Side-chain swaps in a minibinder against bacterial acyl carrier protein

Target, a bacterial acyl carrier protein: MVQKLVKSAASGEMSRHTTESKDYVMSNIEDRVRKIVAEQLGVKEEEVKAEASFVDDLGADSLDTVELVMALEEEFETEIPDEEAEKITTVQLAIDYINNNLS

Starting binder, a helical miniprotein of 82 residues: PRERLRRLVRRLFRFFVRRYRRVARRNGSPDARSRRRLREILQKLDRIAEDEDEDEEELEREILDVLREFDDFIEELAKEAQ

The two are predicted to dock like this:
Amino acid sequence: MVQKLVKSAASGEMSRHTTESKDYVMSNIEDRVRKIVAEQLGVKEEEVKAEASFVDDLGADSLDTVELVMALEEEFETEIPDEEAEKITTVQLAIDYINNNLS
Amino acid sequence: PRERLRRLVRRLFRFFVRRYRRVARRNGSPDARSRRRLREILQKLDRIAEDEDEDEEELEREILDVLREFDDFIEELAKEAQ
């Protein structure tokens, strides 16, 4: 999938093929994460800033954070080990983890 | 050994939430009361994970008590679904 998108971009656009494909994927992930966070925590997407802490800024409790992580696992078809899930305390950290663990 | 216990407790935490969600979905939607009871059980589990002063036998006993409490809670919740 990603390789095919990169090749398609290369065919049509000469200068930014890989970058454009990566930017699209990162933008899509960022939007999807923000929507999931907003939905799971009952906040507006506008409140879901990258630096926002789930607990401190968005009002999540322990149950909310675990449900959030599970929703992310379902959306991105990945498993987040408990040790990594424990470290995912902000929106940006969730985005970073998913970006680093794309296949 | 304390790191292993913390990992176990966190795995139980996720197991509790997953099982709760599965049973609550069968009820149509979880009510605030059942969610509050789950939250209280999870708080006990969090305290066990943070308690570095207790010996392992005491922590094991506390985990078993939380497991029993969760089991009773899930059993009651499942009866409400049926």

The site of interest on the target takes in the helical residues Ser62, Leu63, Asp64, Val66, Glu67, Val69, Met70, Glu73, Asp82, Ala85 and Glu86, along with Asp61, Ile80 and Pro81 in loops. It is an acidic surface with hydrophobic side chains set among the carboxylates. All structures and binding effects described here come from computer prediction, and none from experiments at the bench.

Each variant is built on the best design so far, called the reference, and compared with it. Swaps always refer to binder positions. The first reference is the starting binder, which the prediction cannot place on the target with any certainty.

1. R39Y, in the binder's second helix, gives weaker predicted binding than the reference. A long, positively charged side chain becomes a neutral aromatic one, which may be a poor trade against an acidic target. Neither design settles into a dependable position, however, so no particular contact can be blamed. Arg39 stays.

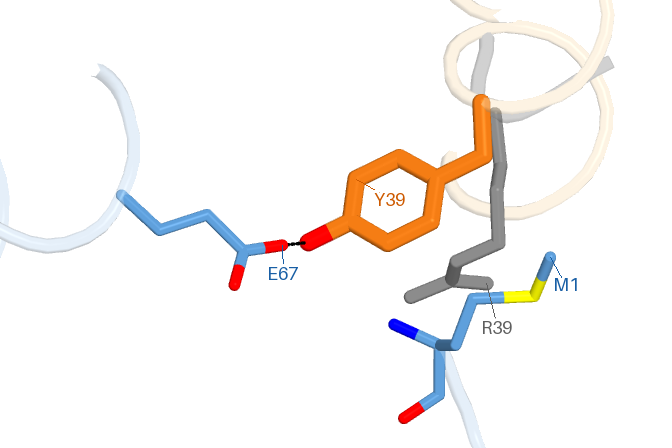
R39Y near target Met1 and Glu67, with the old binder overlaid on the new pose; in the close-ups the old side chain is gray, the new one orange and the target's residues blue. Dashes in these pictures mark polar contacts in a single prediction; the discussion ignores those that don't recur across predictions.

2. With R21L, in the first helix, the variant is inferior by the score. Leucine suits a helix and offers a hydrophobic surface in place of a charge, but the binder's placement remains uncertain and there are no trustworthy contacts to explain the drop. The swap is not kept.

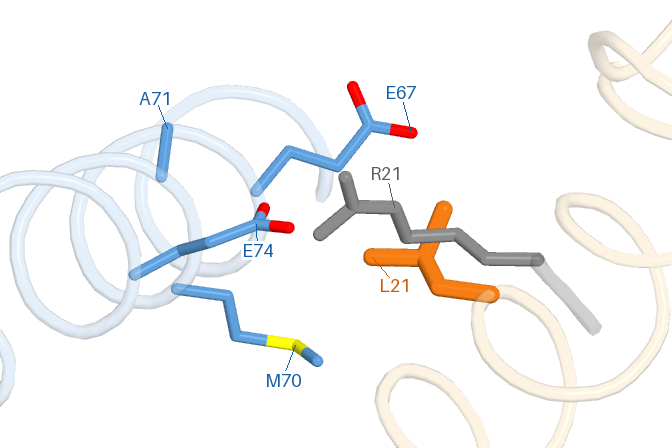
R21L with target Glu67, Met70, Ala71 and Glu74.

3. R7D, R10A and R14E together leave predicted affinity about level. Three positive charges leave the first helix and two negative ones arrive. In the variant, binder Asp7 and Ala10 find no lasting partner, while Glu14 lies against target Glu86, an arrangement of like charges that should repel. These contacts offer little to favor the variant, and the reference is unchanged.

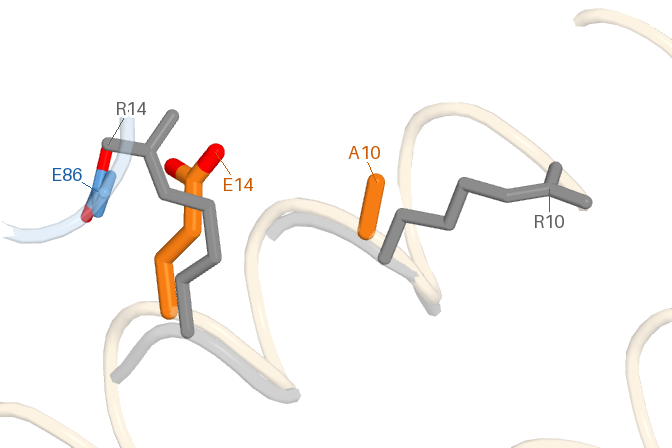
R14E and R10A with target Glu86, the old binder superposed on the new pose.

4. F13R, R14Q and R35D make predicted binding weaker. The first helix gives up an aromatic ring and has a positive charge moved back by one position, while position 35 in the second helix turns from positive to negative. A new carboxylate is plausibly unwelcome near this target, but with no reliable placement the three effects cannot be separated. All three are dropped.

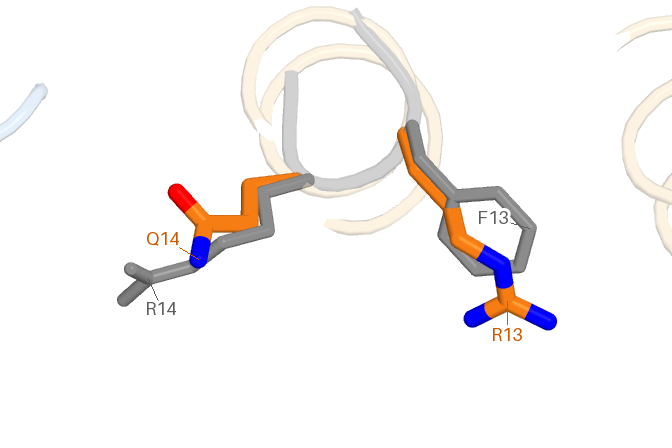
R14Q and F13R, with the old binder overlaid on the new pose and no target residue near enough to draw.

5. For R35K, R39L and L42V, all in the second helix, predicted affinity is lower. Lysine keeps the charge at 35, leucine removes it at 39, and valine puts a shorter, less helix-friendly side chain at 42. The complex is still too uncertain to show which of these matters, and the starting binder remains the reference.

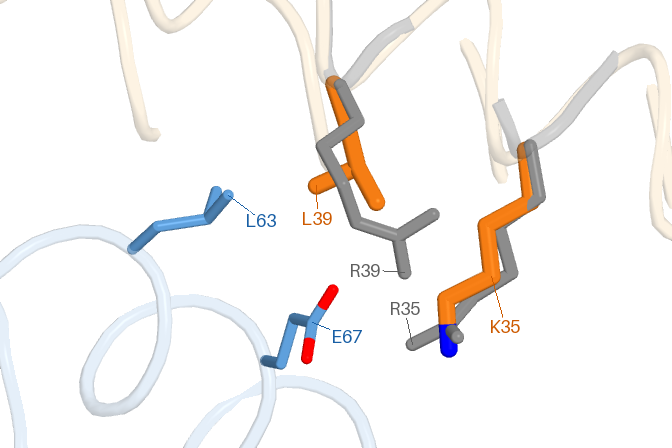
R35K and R39L with target Leu63 and Glu67, the old binder superposed on the new pose.

6. N27Y makes no appreciable difference to predicted binding. It replaces a small amide near the end of the first helix with a large aromatic ring. The binder has no well-defined position on the target with either residue, and Asn27 is retained.

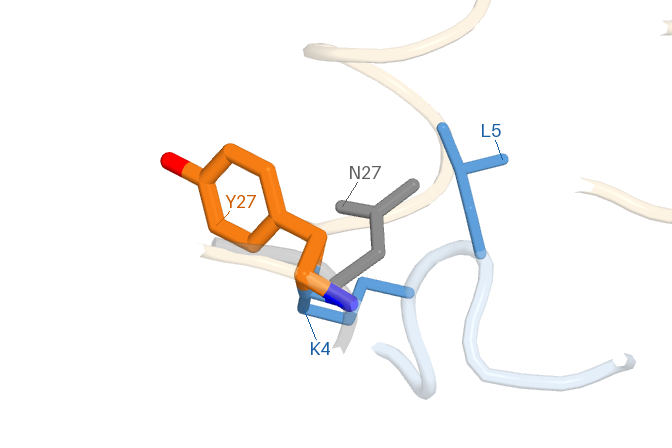
N27Y near target Lys4 and Leu5, with the old binder overlaid on the new pose.

7. R35Y is inferior to the reference by the score. As in variant 1, tyrosine takes the place of an arginine in the second helix and the docking stays unresolved. Every variant so far that alters Arg35 or Arg39 has lost ground, which hints that these residues are useful, although no contact yet shows how. Arg35 stays.

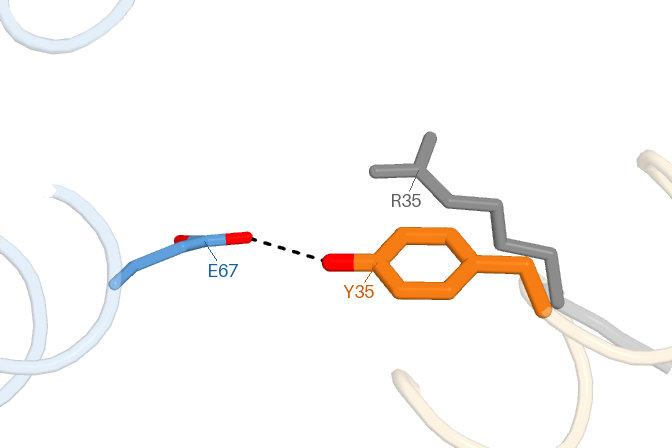
R35Y with target Glu67, the old binder superposed on the new pose.

8. R7H, R10F and R21L, all in the first helix, give far stronger predicted binding. The binder now takes up a well-defined position. Its His7 forms a hydrogen bond with target Glu86, Phe10 lies against target Asp82, Ala85 and Glu86, and Leu21 meets target Met70. A phenyl ring can cover a small alanine and the carbon portions of neighboring acidic side chains, and leucine is a natural partner for methionine. R21L alone lost ground in variant 2, so the gain appears to need at least one of the other swaps, though their shares are unknown. All three are carried into the new reference.

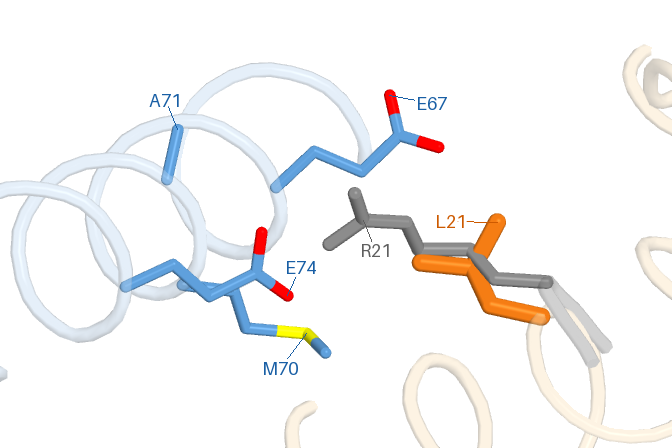
R21L beside target Glu67, Met70, Ala71 and Glu74.

9. P1S yields higher predicted affinity. The position is at the binder's N-terminus, just ahead of the first helix, and neither proline nor serine keeps in touch with the target. Serine can cap the start of a helix, so an effect on the binder's own structure is conceivable, but the contacts do not explain the gain. Ser1 joins the reference.

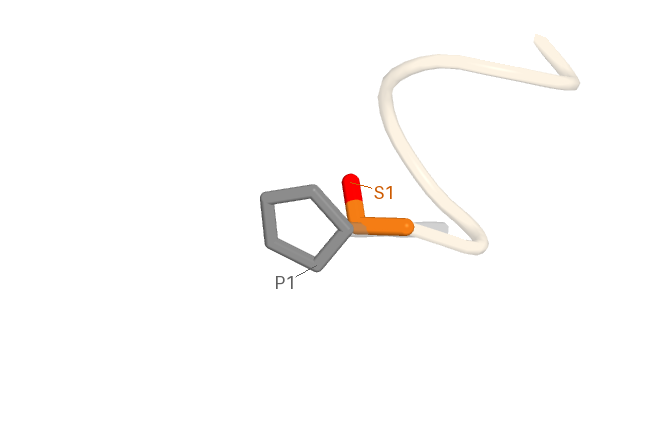
P1S, with no target residue close enough to be shown.

10. With R35W, L38I and R39F, predicted binding is far weaker. In the reference, all three second-helix residues touch target Leu63. Binder Arg35 also forms salt bridges with target Asp64 and Glu67, and Arg39 does so with Asp61 and Asp64. Arginine fits here because its carbon chain can lie along the leucine while its charged tip reaches the surrounding acids. Aromatic rings cannot supply those bridges, and isoleucine changes the shape presented at 38. The variant has no dependable placement, probably in part through the lost charges, though no single swap is isolated. It is discarded.

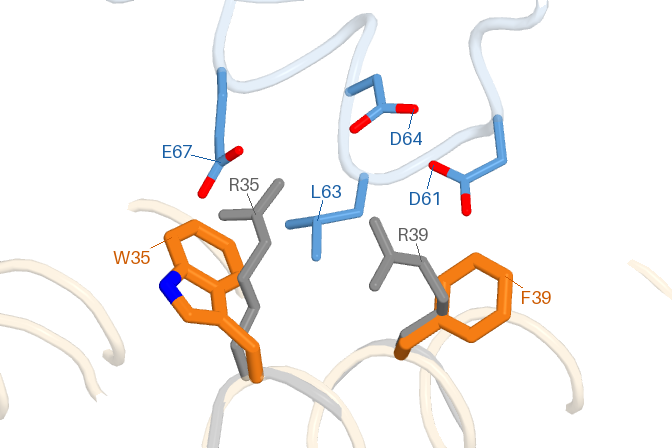
R39F and R35W with target Asp61, Leu63, Asp64 and Glu67, the variant overlaid on the earlier design's pose.

11. The combination F10S, R39S and D46E is much inferior by the score, and the docking becomes uncertain. Serine at 10 is too small to reproduce the ring's coverage of target Asp82, Ala85 and Glu86, and serine at 39 cannot form salt bridges with Asp61 and Asp64. Binder Asp46, in the second helix, is hydrogen bonded to target Ser62 in the reference, and the longer glutamate may not fit that geometry. Any of these could contribute, and none is kept.

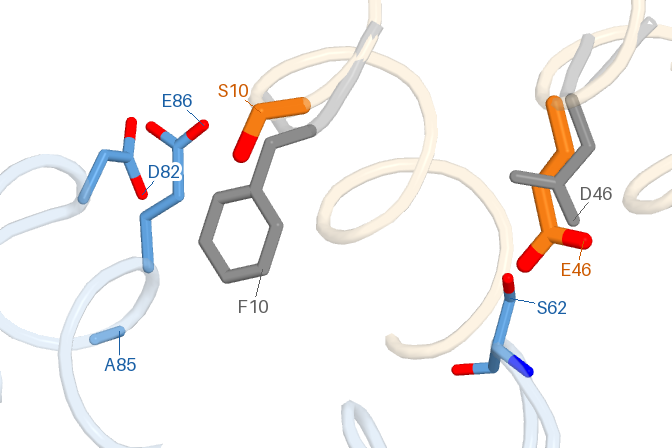
F10S and D46E with target Ser62, Asp82, Ala85 and Glu86, the variant superposed on the earlier design's pose.

12. H7K brings much lower predicted affinity. Binder His7 both rests against target Glu86 and hydrogen bonds to it, whereas Lys7 holds no persistent contact with the target. On charge alone, lysine would look like a good partner for glutamate. The result suggests that this spot depends on a compact ring presenting its donor at the right distance, something a long, flexible side chain does less well. His7 stays.

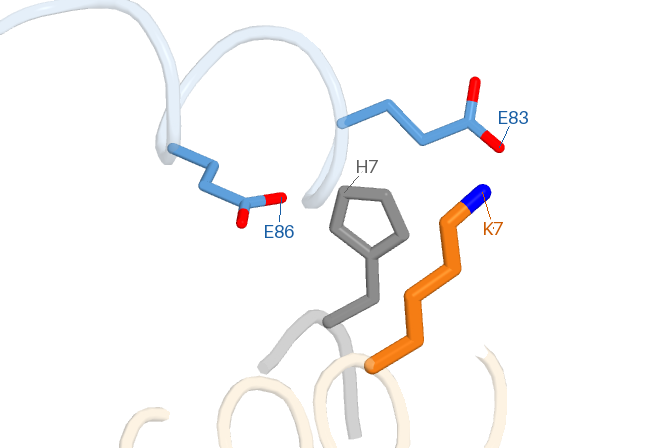
H7K with target Glu83 and Glu86.

13. R11V, R18K and L42W together leave predicted binding far weaker. In the first helix, Val11 still touches target Asp82, and Lys18 preserves both the contact with Met70 and the salt bridge with Glu73. In the second, Trp42 lies against target Ser62 where Leu42 lay against Leu63. Elsewhere, binder Phe13 picks up Leu63, but Arg14 no longer nestles against Asp82 and Asp46 loses its hydrogen bond to Ser62. The bulky tryptophan crowding the interface is one plausible reading, although the other swaps cannot be cleared. The reference stands.

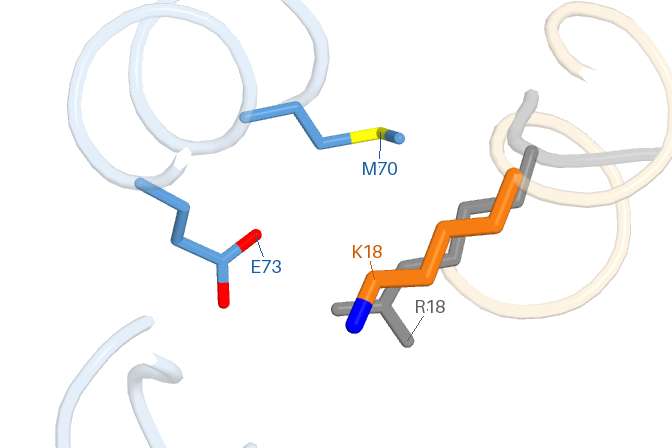
R18K with target Met70 and Glu73.

14. After L42E, predicted affinity is far lower. Binder Leu42 makes a hydrophobic contact with target Leu63, and with glutamate there the binder can no longer be placed reliably. The swap likely costs twice, removing a nonpolar partner for Leu63 and bringing a negative charge toward target Asp61. Leucine is retained, neither the large aromatic of variant 13 nor this acid having appeared in a better design.

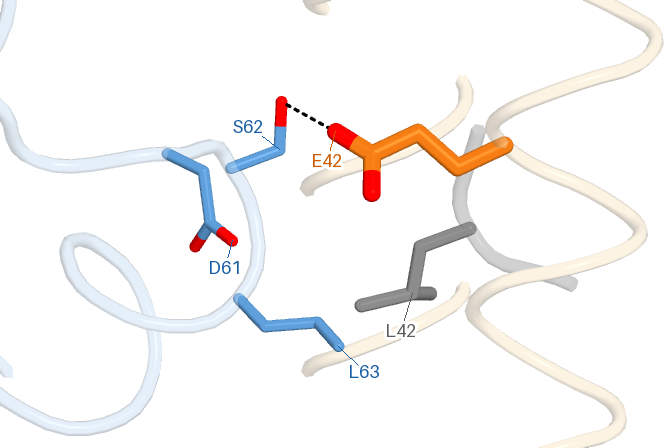
L42E with target Asp61, Ser62 and Leu63.

15. V17E, in the first helix, is far inferior by the score. Binder Val17 sits against target Leu63 and Val66, in the hydrophobic middle of the site, and the variant has no settled position. A glutamate here would have to shed water with no positive partner on that patch and with target Glu67 nearby, which probably accounts for the loss. Val17 stays.

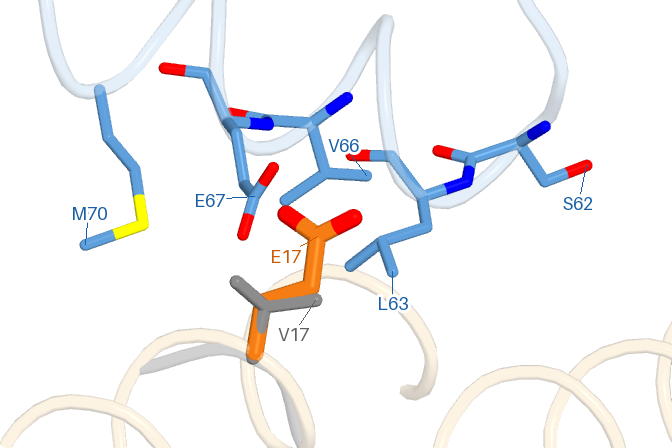
V17E with target Ser62, Leu63, Val66, Glu67 and Met70, the variant overlaid on the earlier design's pose.

16. R35M results in much weaker predicted binding. Methionine keeps the contact with target Leu63, but the salt bridges to Asp64 and Glu67 disappear and the binder shifts. Binder Phe10 comes away from target Asp82, Ala85 and Glu86. New contacts form, with binder Arg11 bridging to Glu86, Phe15 touching Asp82 and Arg18 touching Val66, yet they evidently do not compensate. This single swap suggests that the charged tip of Arg35 helps hold the whole binder in register, so arginine is kept.

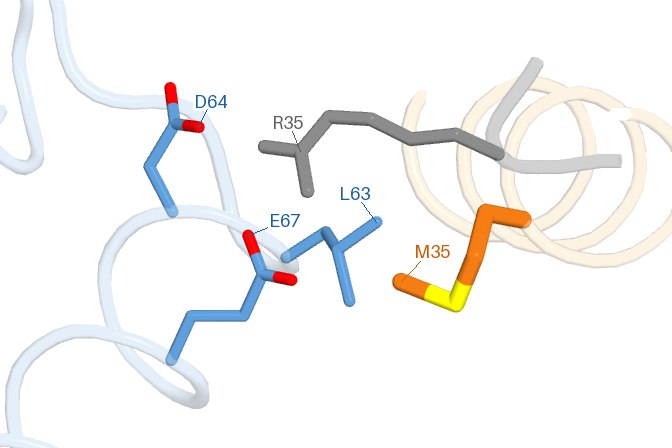
R35M with target Leu63, Asp64 and Glu67.

17. With F10K, predicted affinity is much lower. Binder Phe10 spans target Asp82, Ala85 and Glu86, and with lysine in its place the complex loses its defined arrangement. Despite the two acids, this patch seems to favor a broad nonpolar surface over a positive charge. That reading agrees with the other residues tried here, since arginine, alanine and serine all belong to poorer designs, albeit alongside other differences. Phe10 stays.

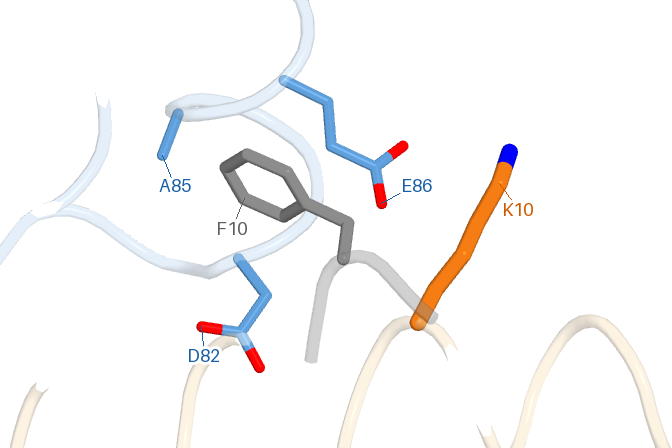
F10K with target Asp82, Ala85 and Glu86.

18. E54L, L64E and E75R give weaker predicted binding. Binder position 54 lies in a loop, and positions 64 and 75 are in the third helix. None makes a sustained contact with the target before or after, so the interface contacts do not explain the decline. Replacing a leucine with glutamate could unsettle the binder's own fold, but that is conjecture. The swaps are dropped.

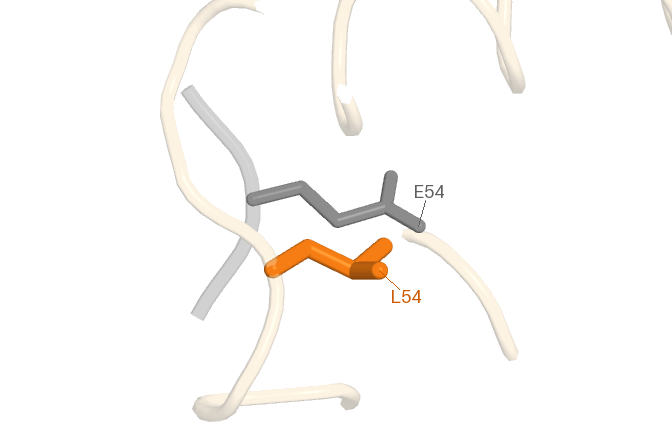
E54L, with no target residue within drawing distance.

19. F13I, in the first helix, makes predicted binding far stronger. Binder Phe13 lies against target Ser62, and Ile13 has the same partner, so the identity of the contact does not account for the size of the gain. The smaller, branched side chain may sit more comfortably beside the serine and let the surrounding residues seat better. Ile13 is adopted.

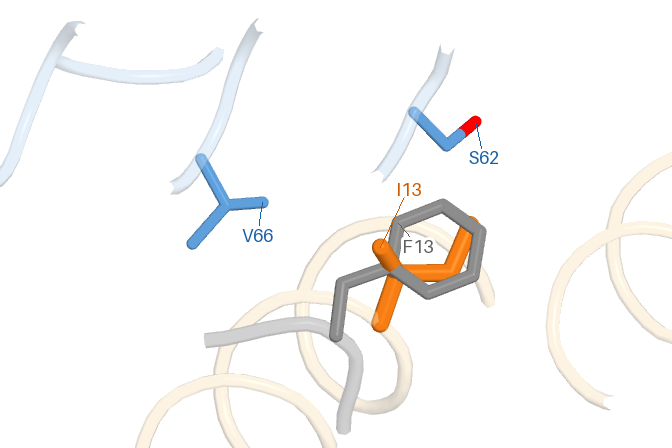
F13I with target Ser62 and Val66.

The best design overall is variant 19, which carries P1S, R7H, R10F, F13I and R21L. It is far superior to the starting binder by the score, and its interface is predicted with confidence.

Final binder: SRERLRHLVFRLIRFFVRRYLRVARRNGSPDARSRRRLREILQKLDRIAEDEDEDEEELEREILDVLREFDDFIEELAKEAQ

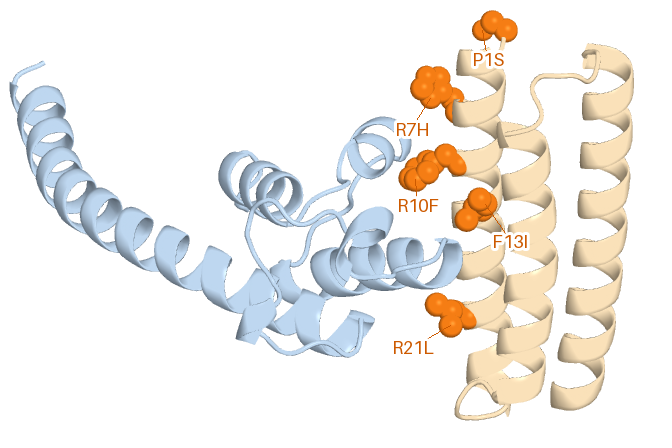
The whole final complex, with the target in pale blue, the binder in pale orange and the side chains that differ from the start as orange spheres.

Against this target, the predictions favor two helices that cover the hydrophobic strip of Leu63, Val66 and Met70 and reach out to the acids around it. Along the strip they favor moderately sized aliphatic side chains on the binder: Val17 against target Leu63 and Val66, Leu38 against Leu63, Leu42 against Ser62 and Leu63, Ile13 against Ser62, and Leu21 against Met70. At the far end of the site they favor rings, with binder Phe10 over target Asp82, Ala85 and Glu86, and His7 hydrogen bonded to Glu86.

Around the edge, the favored design uses arginines that can reach specific partners. Binder Arg35 bridges to target Glu67, and Arg39 bridges to Asp61 and Asp64 while lying along Leu63. Arg18 touches Met70 and pairs with Glu73, and Arg11 rests against Asp82. Arg14 bridges to Glu73 and Asp82, hydrogen bonds to the backbone of Ile80, and also touches Val66 and Ala85. Binder Asp46 adds a hydrogen bond to target Ser62. Of these edge residues, Arg35 has the clearest support from a single swap, while the others were changed only in groups or before the binder had a defined position.

The predictions disfavor glutamate at binder positions 17 and 42, uncharged replacements for Arg35 and probably Arg39, and phenylalanine in place of isoleucine at 13, with a less certain warning against tryptophan at 42. They also disfavor lysine at 7 and 10. Even on so acidic a target, a positive charge is expected to help where it can reach a carboxylate without displacing a side chain that fits the surface better.